# Shaping a minibinder against a nuclear transport factor 2 family protein

The starting design is a helical binder of 78 residues, set against a nuclear transport factor 2 family protein from Alphaproteobacteria.

Target sequence: MSKRKLRQDVREHLEGYSGAAASLDIDEYLTFFTDDAVMHGILEMFGQTGPLVGKEALRGFFGPAFDGLEWLTQLNSITNIDIGEDEETATASLGVQERAGGANGEILMLGRYDDRLVLTDEGWKFKERRLTVYKFRPVTGNPAA

Starting binder: MKFTEQEKEILNKMMDLLKKVTDKEEAEKVLEKAEKYMEEGDYSKAFMAIYNFVMFQWVKGDKIDLDEFEKLLDEFLE

Structure prediction before any mutation:
């Protein structure tokens, strides 16, 4: 498989993840990760020490988070995809804008992901994902409506 | 390192808002971490830990006065 095709597959995985997050379906969301995947940066937003390790930890955090939301959109700007020399690993970097809404209103998150992926029998999966948050705030005070 | 009296008052008000969150177990974890940041003199991290968590609970439907919450943010950033 050419590295161009491998990069295309990683790009599709990254775009599919945004759709899975938007579905608010924790079971679909978790299919994007390996069983032992590690996610950094989430708990630090709340003053806790990370990371989230493994699908059980990811479910423990994201399940309740999704259950509380009515909608979510995630937009990505993929800045880099590098296929490893073994052609079974990849790294990716992307800017992210996420908006989510619920009973009281909506929030905005701006950040970036720095990812490590591995190629499995089921395709690319996140092995490690690091969130860096630039902004996390309510969407309020819009007089243009 | 010591807080100014104004910074202490703002953080105490944020901690009071945190105590109003319905998810008491998670709020206690956030409170404990914020208190450690305050002991280390990192007031910005303490404030932001509380702010991010409370905002997330608010969007999900928790009964928190967002106007009071945003006023505290504005005062802290002054």
């Amino acid at each position: 498989m050419s590295k161009r095709k491998l990069r295309q597959d990683v790009r599709e995985h990254l775009e599919g993840y945004s759709g899975a997050a938007a579905s608010l379906d924790i079971d679909e969301y978790l299919t994007f990760f390996t069983d032992d995947a590690v996610m950094h940066g989430i708990l630090e937003m709340f003053g806790q020490t990370g990371p989230l390790v493994g699908k059980e930890a990811l479910r423990g955090f994201f399940g309740p988070a999704f259950d509380g939301l009515e909608w979510l959109t995630q937009l990505n700007s993929i800045t880099n995809i590098d296929i490893g020399e073994d052609e079974e690993t990849a790294t990716a970097s992307l800017g992210v804008q996420e908006r989510a809404g619920g009973a009281n209103g909506e929030i905005l998150m701006l950040g970036r992901y720095d990812d490590r992926l591995v190629l499995t029998d089921e395709g690319w999966k996140f092995k490690e994902r690091r969130l860096t948050v630039y902004k996390f705030r309510p969407v309020t005070g819009n007089p243009a409506a | 390192m010591k807080f100014t009296e104004q910074e202490k008052e703002i953080l105490n008000k944020m901690m009071d808002l945190l105590k109003k969150v319905t998810d008491k177990e998670e709020a206690e974890k956030v409170l404990e971490k914020a208190e450690k940041y305050m002991e280390e003199g990192d007031y910005s991290k303490a404030f932001m830990a509380i702010y991010n968590f409370v905002m997330f609970q608010w969007v999900k439907g928790d009964k928190i006065d967002l106007d009071e919450f945003e006023k505290l943010l504005d005062e802290f950033l002054e």

Every structure and binding effect described here is computed, not measured.

Binder helix 3 makes most of the contact. Its N52, F53 and F56 gather around target F46, while M55 lies across target I107, F136, R137 and P138. Binder W58, V59 and D62 hydrogen-bond to the target's A103–N104 loop. Helix 2 meets target G47, and helix 4 meets target P138. Each design makes swaps in the current lead, the best binder so far.

## Design 1

Q: Does M55→Q disrupt association with the target?

A: Yes, predicted association weakens. In helix 3, methionine spans target I107 and F136–P138. Glutamine is similar in length but polar, and may not repay the lost nonpolar contact in this setting. Its pose is too uncertain to confirm that.

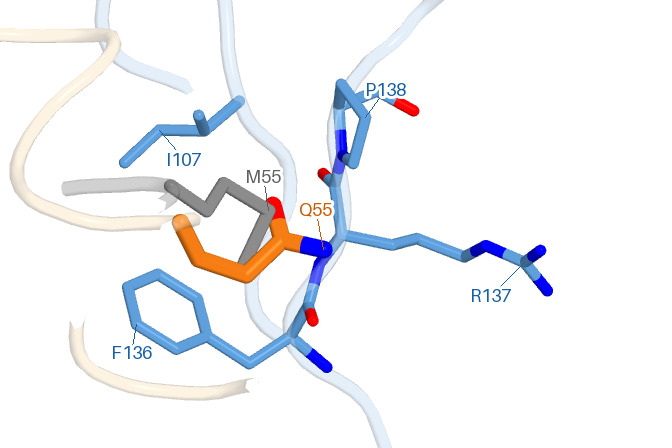
M55→Q, overlaid on the earlier pose by target I107 and F136–P138, with the old side chain gray, the new one orange and target residues blue. Each close-up shows one of several predicted models, with close polar atoms joined by dashes; the discussion ignores those that don't recur across predictions.

## Design 2

Q: How does predicted affinity change with M15→E?

A: It holds steady. Neither methionine nor glutamate at this helix 1 position keeps contact with the target, which probably explains why the added charge matters little.

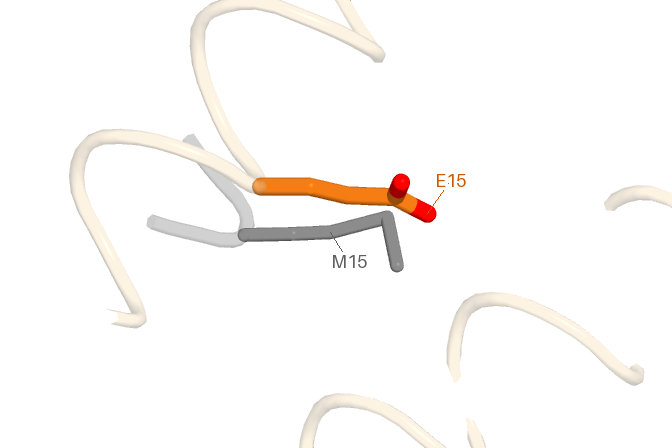
M15→E, with no target residue near enough to draw.

## Design 3

Q: Does E70→R make the binder stick better?

A: No, predicted binding worsens. The helix 4 glutamate rests against target P138. Reversing its charge may be unfavorable so near target R137, though the variant cannot be placed reliably.

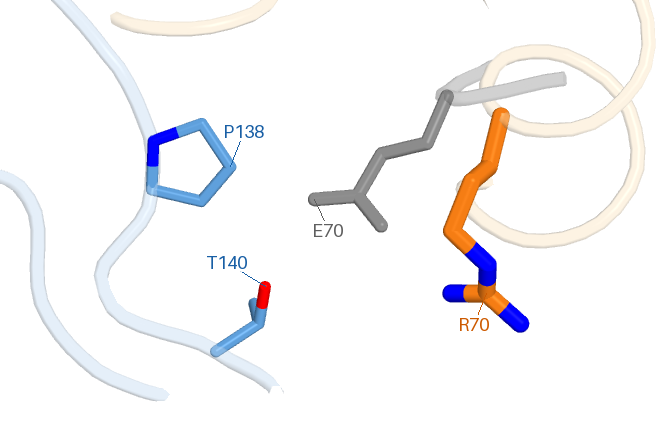
E70→R, overlaid on the earlier pose beside target P138 and T140.

## Design 4

Q: Is a colleague right that A49→L binds more poorly than the current lead?

A: No, predicted binding is comparable. The helix 3 alanine only grazes target M45–G47. The bulkier leucine brings no evident gain, and its pose is uncertain.

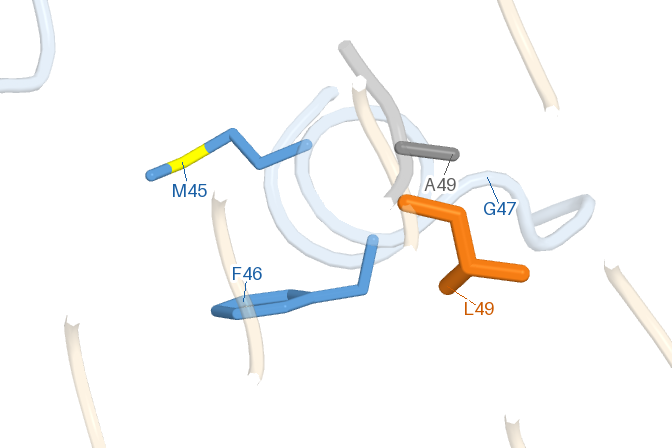
A49→L beside target M45, F46 and G47.

## Design 5

Q: Does K60→P affect binding?

A: It seems to: predicted binding weakens. Lysine lies against target G68 near the end of binder helix 3. Proline lacks both its reach and a backbone NH, so it may distort the helix end, but no dependable pose emerges.

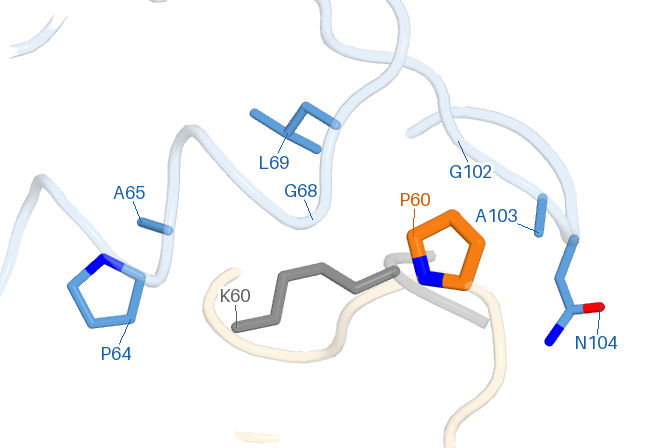
K60→P, overlaid on the earlier pose near target P64–A65, G68–L69 and G102–N104.

## Design 6

Q: Would dropping the combination F53→L, K60→F, D62→G and E70→N mean missing a better binder?

A: No, predicted binding declines. The original residues meet target F46, G68, N104 and P138, respectively. The swaps trade away an aromatic ring and several charges, and loosen a loop. With the new pose unresolved, none can be singled out.

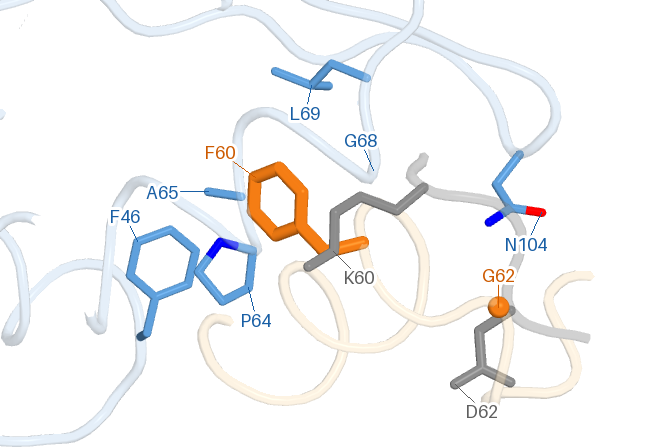
K60→F and D62→G near target F46, P64–A65, G68–L69 and N104.

## Design 7

Q: Does E26→Y disrupt association?

A: Yes, predicted association suffers. The helix 2 glutamate just brushes target Q48. A large ring may fit this edge poorly, but such slender contact explains little, and the new pose is doubtful.

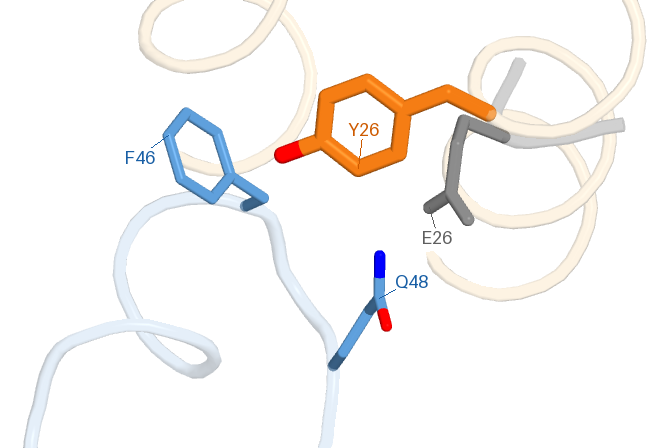
E26→Y, overlaid on the earlier pose near target F46 and Q48.

## Design 8

Q: What happens to predicted affinity with E26→D?

A: It holds steady. Aspartate keeps the charge on a shorter side chain. The pose is again uncertain, but this spot beside target Q48 appears to tolerate a small acid better than an aromatic ring.

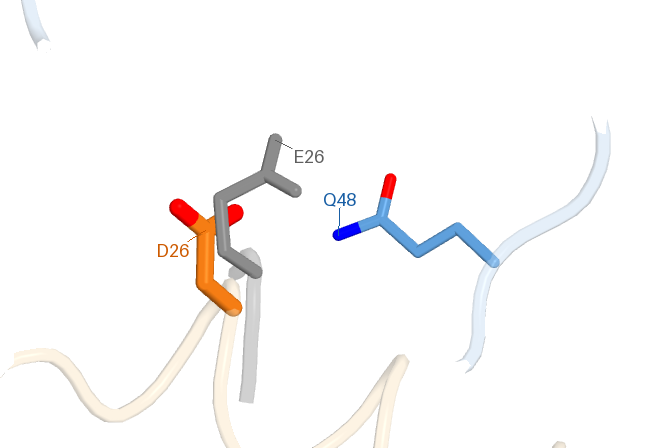
E26→D beside target Q48.

## Design 9

Q: Does L72→V help the binder stick?

A: Yes, predicted binding improves, and this becomes the current lead. Neither residue keeps contact with the target, so the smaller side chain may act by letting helix 4 settle differently. Binder Y51 gains a hydrogen bond to the backbone of target F136, while binder F69 and E70 reach target P138 and T140, respectively.

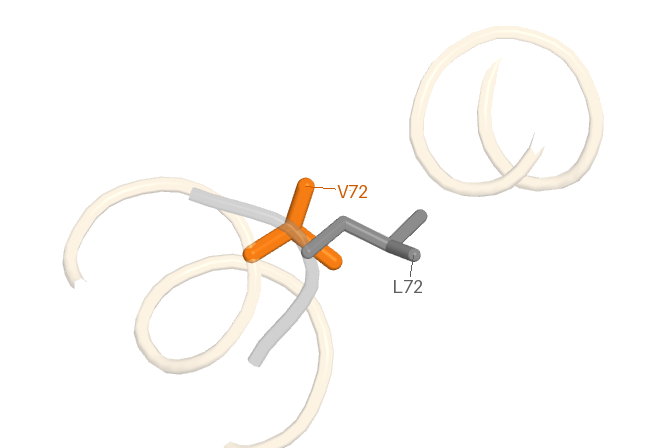
L72→V, with no target residue close enough to show.

## Design 10

Q: Is it true that K33→I, Y37→L and F56→M together bind more poorly than the current lead?

A: No, they are predicted to bind more strongly, and all are carried forward. In helix 2, I33 adds target G47 to the Q48 contact that lysine made, and L37 sits against G47, which tyrosine only skimmed. Glycine leaves exposed backbone that nonpolar side chains could cover.

In helix 3, M56 keeps target F46 and trades A65 and I107 for F136. Binder A49 also settles against target F46, although Y51 loses its hydrogen bond and N52 some contact with target M45. The credit belongs to the group.

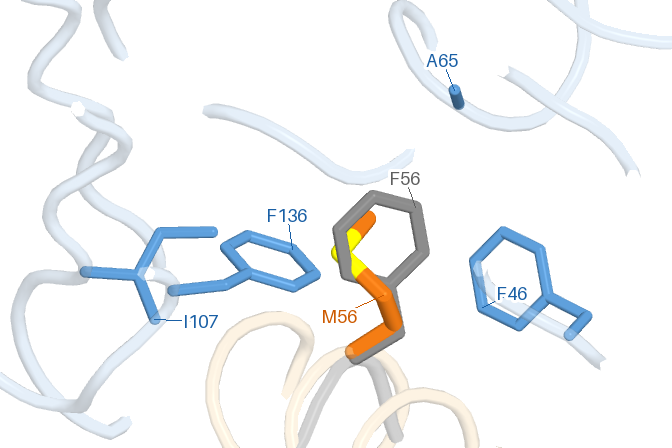
F56→M among target F46, A65, I107 and F136.

## Design 11

Q: Do Q6→K, E39→K, M55→I and M56→L together affect binding?

A: The prediction suggests not. The new lysines, in helices 1 and 2, stay off the interface. I55 and L56 keep the methionines' partners, including target I107, F46 and F136, so this patch seems to accept other aliphatic shapes. The current lead stands.

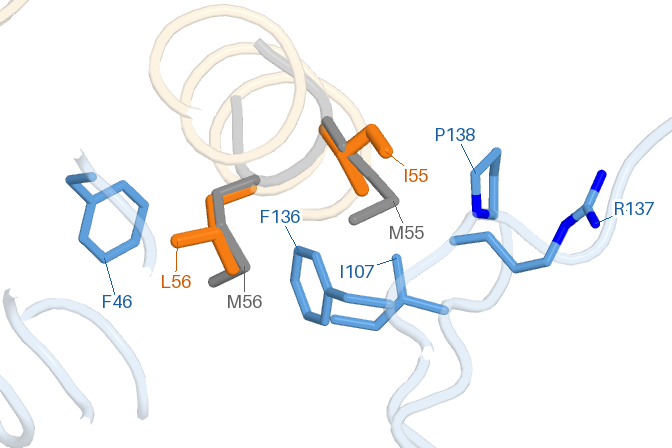
M55→I and M56→L against target F46, I107 and F136–P138.

## Design 12

Q: Would skipping W58→Y, K60→L and F69→M mean missing a better binder?

A: No, predicted binding falls sharply. Before the swaps, W58 spans target N104, G105, I107 and P138, K60 meets target G68, and F69 meets target P138. Shrinking both aromatic residues could strip away useful surface, but the variant has no trustworthy pose and the causes cannot be separated.

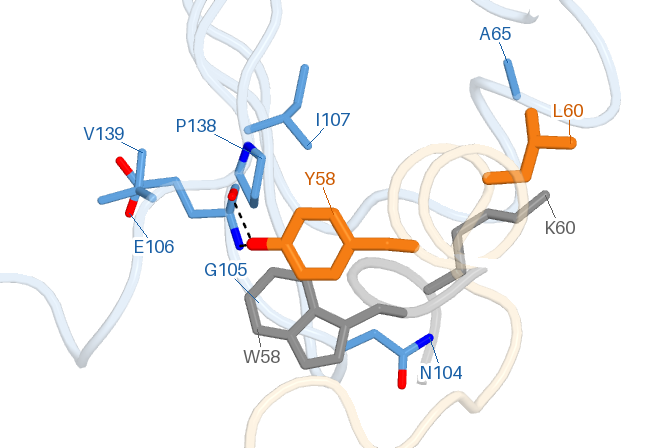
W58→Y and K60→L near target A65, N104–I107, P138 and V139.

## Design 13

Q: Does L73→H disrupt association?

A: No, predicted association is promoted, making this the current lead. Leucine in helix 4 merely leans on target R137, whereas histidine also hydrogen-bonds to it. Binder Y51 now bonds to that arginine too, E70 forms a salt bridge with it, and M56 reaches target I107. Giving the arginine polar partners probably drives the gain.

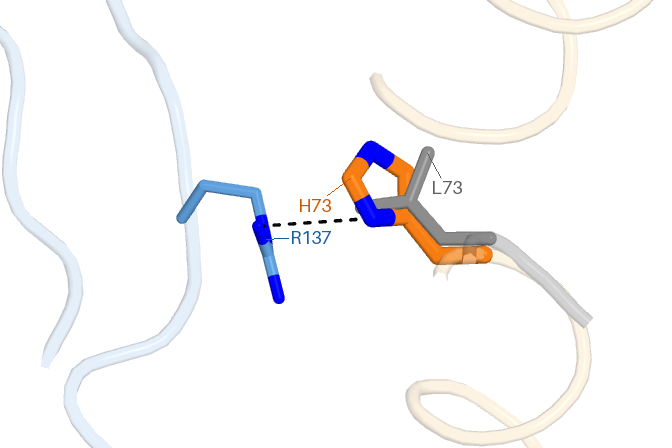
L73→H beside target R137.

## Design 14

Q: How does predicted affinity respond to A49→L, L66→Y and E70→V?

A: It falls steeply. L49 still meets target F46, but in helix 4, Y66 loses target T140 and scarcely reaches P138, and V70 cannot form the salt bridge to target R137. Binder Y51 loses its bond to that arginine. Binder I33 and L37 leave target G47 as binder K45 and M48 move in.

A49→L alone was neutral earlier, which casts suspicion on the helix 4 swaps without proving it.

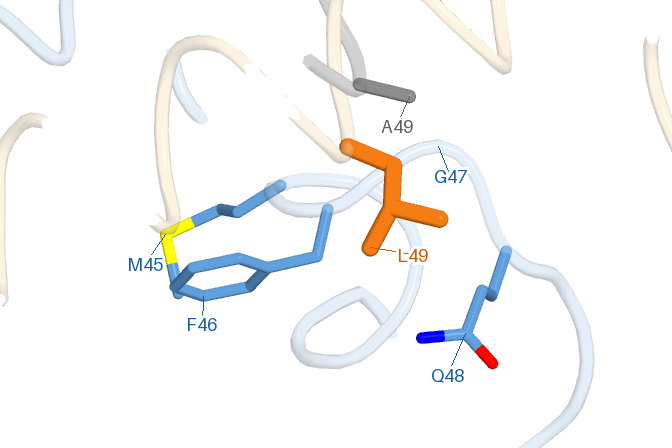
A49→L beside target M45–Q48.

## Design 15

Q: Does M55→Q make the current lead stick better?

A: No, predicted binding is far worse. Methionine still covers target I107 and F136–P138, and the glutamine variant again cannot be placed with confidence. In these surroundings, the amide may fail to find partners that offset the lost nonpolar contact.

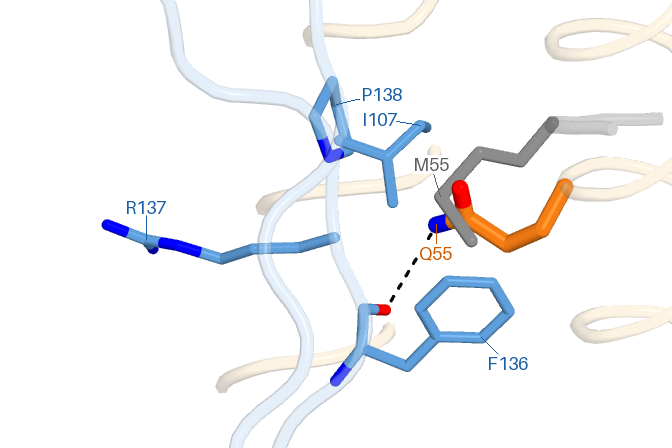
M55→Q by target I107, F136, R137 and P138.

## Design 16

Q: Is a colleague right to expect poorer binding from I10→L?

A: No, predicted binding is comparable. This conservative helix 1 swap lies away from the target. Binder F69 slips off target P138 at no apparent cost, and the current lead stays.

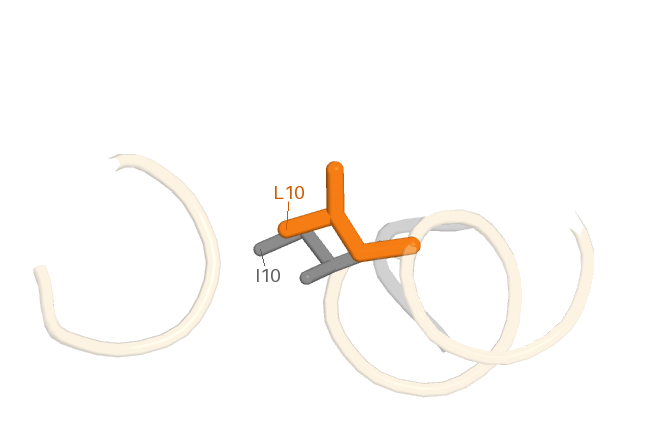
I10→L, with no target residue in drawing range.

## Design 17

Q: Does W58→Y on its own affect binding?

A: It seems to: predicted binding weakens greatly. Tyrosine keeps the backbone hydrogen bond to target N104 but loses G105 and P138, although binder V59 picks up target G105. Binder Y51 and E70 lose their bonds to target R137, and L66 leaves target T140. Tryptophan's broader ring probably braces the interface beyond its own contacts.

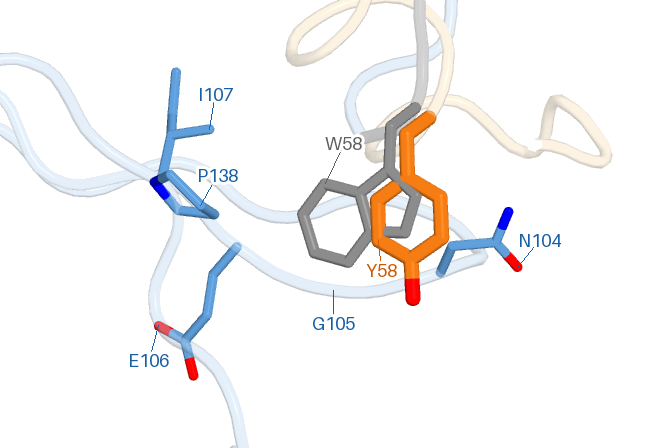
W58→Y beside target N104–I107 and P138.

## Design 18

Q: Would leaving out I33→V, N52→D and L66→M mean missing a better binder?

A: No, predicted binding declines heavily. V33 keeps target G47 and Q48, while M66 keeps target P138 but loses T140. In helix 3, D52 loses asparagine's hydrogen bond to the backbone of target M45, plausibly because aspartate has no side-chain donor. Binder Y51 and E70 also lose their bonds to target R137, and V59 leaves target E106. No swap is isolated here.

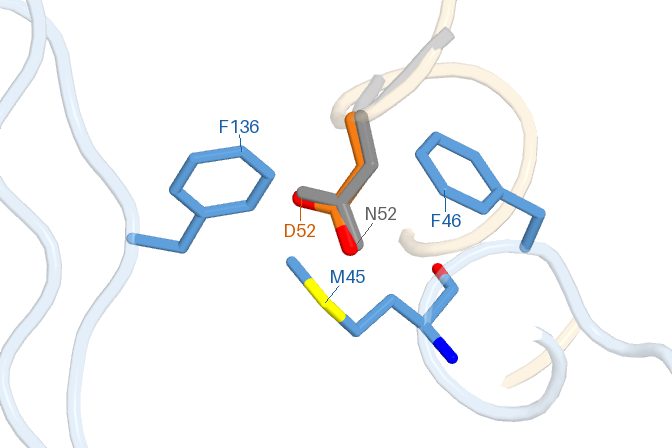
N52→D among target M45, F46 and F136.

## Design 19

Q: Do Q6→K, V30→I, E35→K and M55→Q together disrupt association?

A: No, predicted association is promoted, and all four are kept. K6 and K35 stay off the interface, while I30 in helix 2 just reaches target F46. Q55 gives up target I107 but hydrogen-bonds to the backbone of target F136 and R137. Binder W58 takes up I107 and F53 meets target F46, though M56 leaves I107 and G61 loses a backbone bond to target N104.

M55→Q alone lowered predicted binding twice, so its companions apparently create a setting that suits the amide. Which of them matters is unresolved.

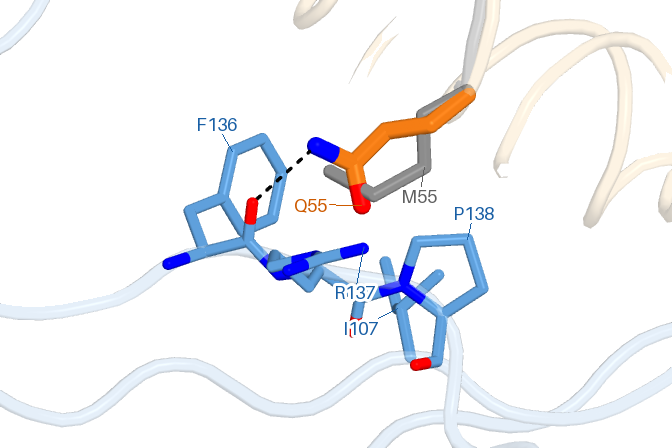
M55→Q against target I107 and F136–P138.

## What this target wants

Design 19 is the best overall, with a confidently modelled interface and far better predicted binding than the start. It carries Q6→K, V30→I, K33→I, E35→K, Y37→L, M55→Q, F56→M, L72→V and L73→H.

Final binder: MKFTEKEKEILNKMMDLLKKVTDKEEAEKILEIAKKLMEEGDYSKAFMAIYNFVQMQWVKGDKIDLDEFEKVHDEFLE

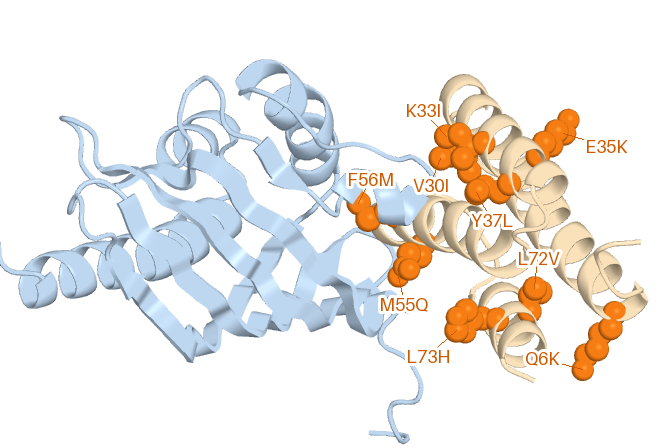
The final complex, with the target pale blue, the binder pale orange and side chains changed from the start as orange spheres.

The predictions favor nonpolar cover around target F46 and G47, supplied by binder I33, L37, A49, F53 and M56, with N52 hydrogen-bonding to the backbone of target M45. They favor tryptophan at binder position 58, which joins V59 and D62 in holding the target loop around N104.

Target R137 appears to want polar and acidic partners: binder Y51, H73, E70 and D74. Beside it, binder L66 and F69 cover target P138, and the smaller valine is favored at binder position 72, off the interface. Binder position 55 accepts methionine or, in the one group tested, isoleucine; glutamine is favored only with its accompanying swaps.

The predictions argue against tyrosine at binder positions 26 and 58, proline at 60 and arginine at 70, and against combinations that undo the bonds to target R137.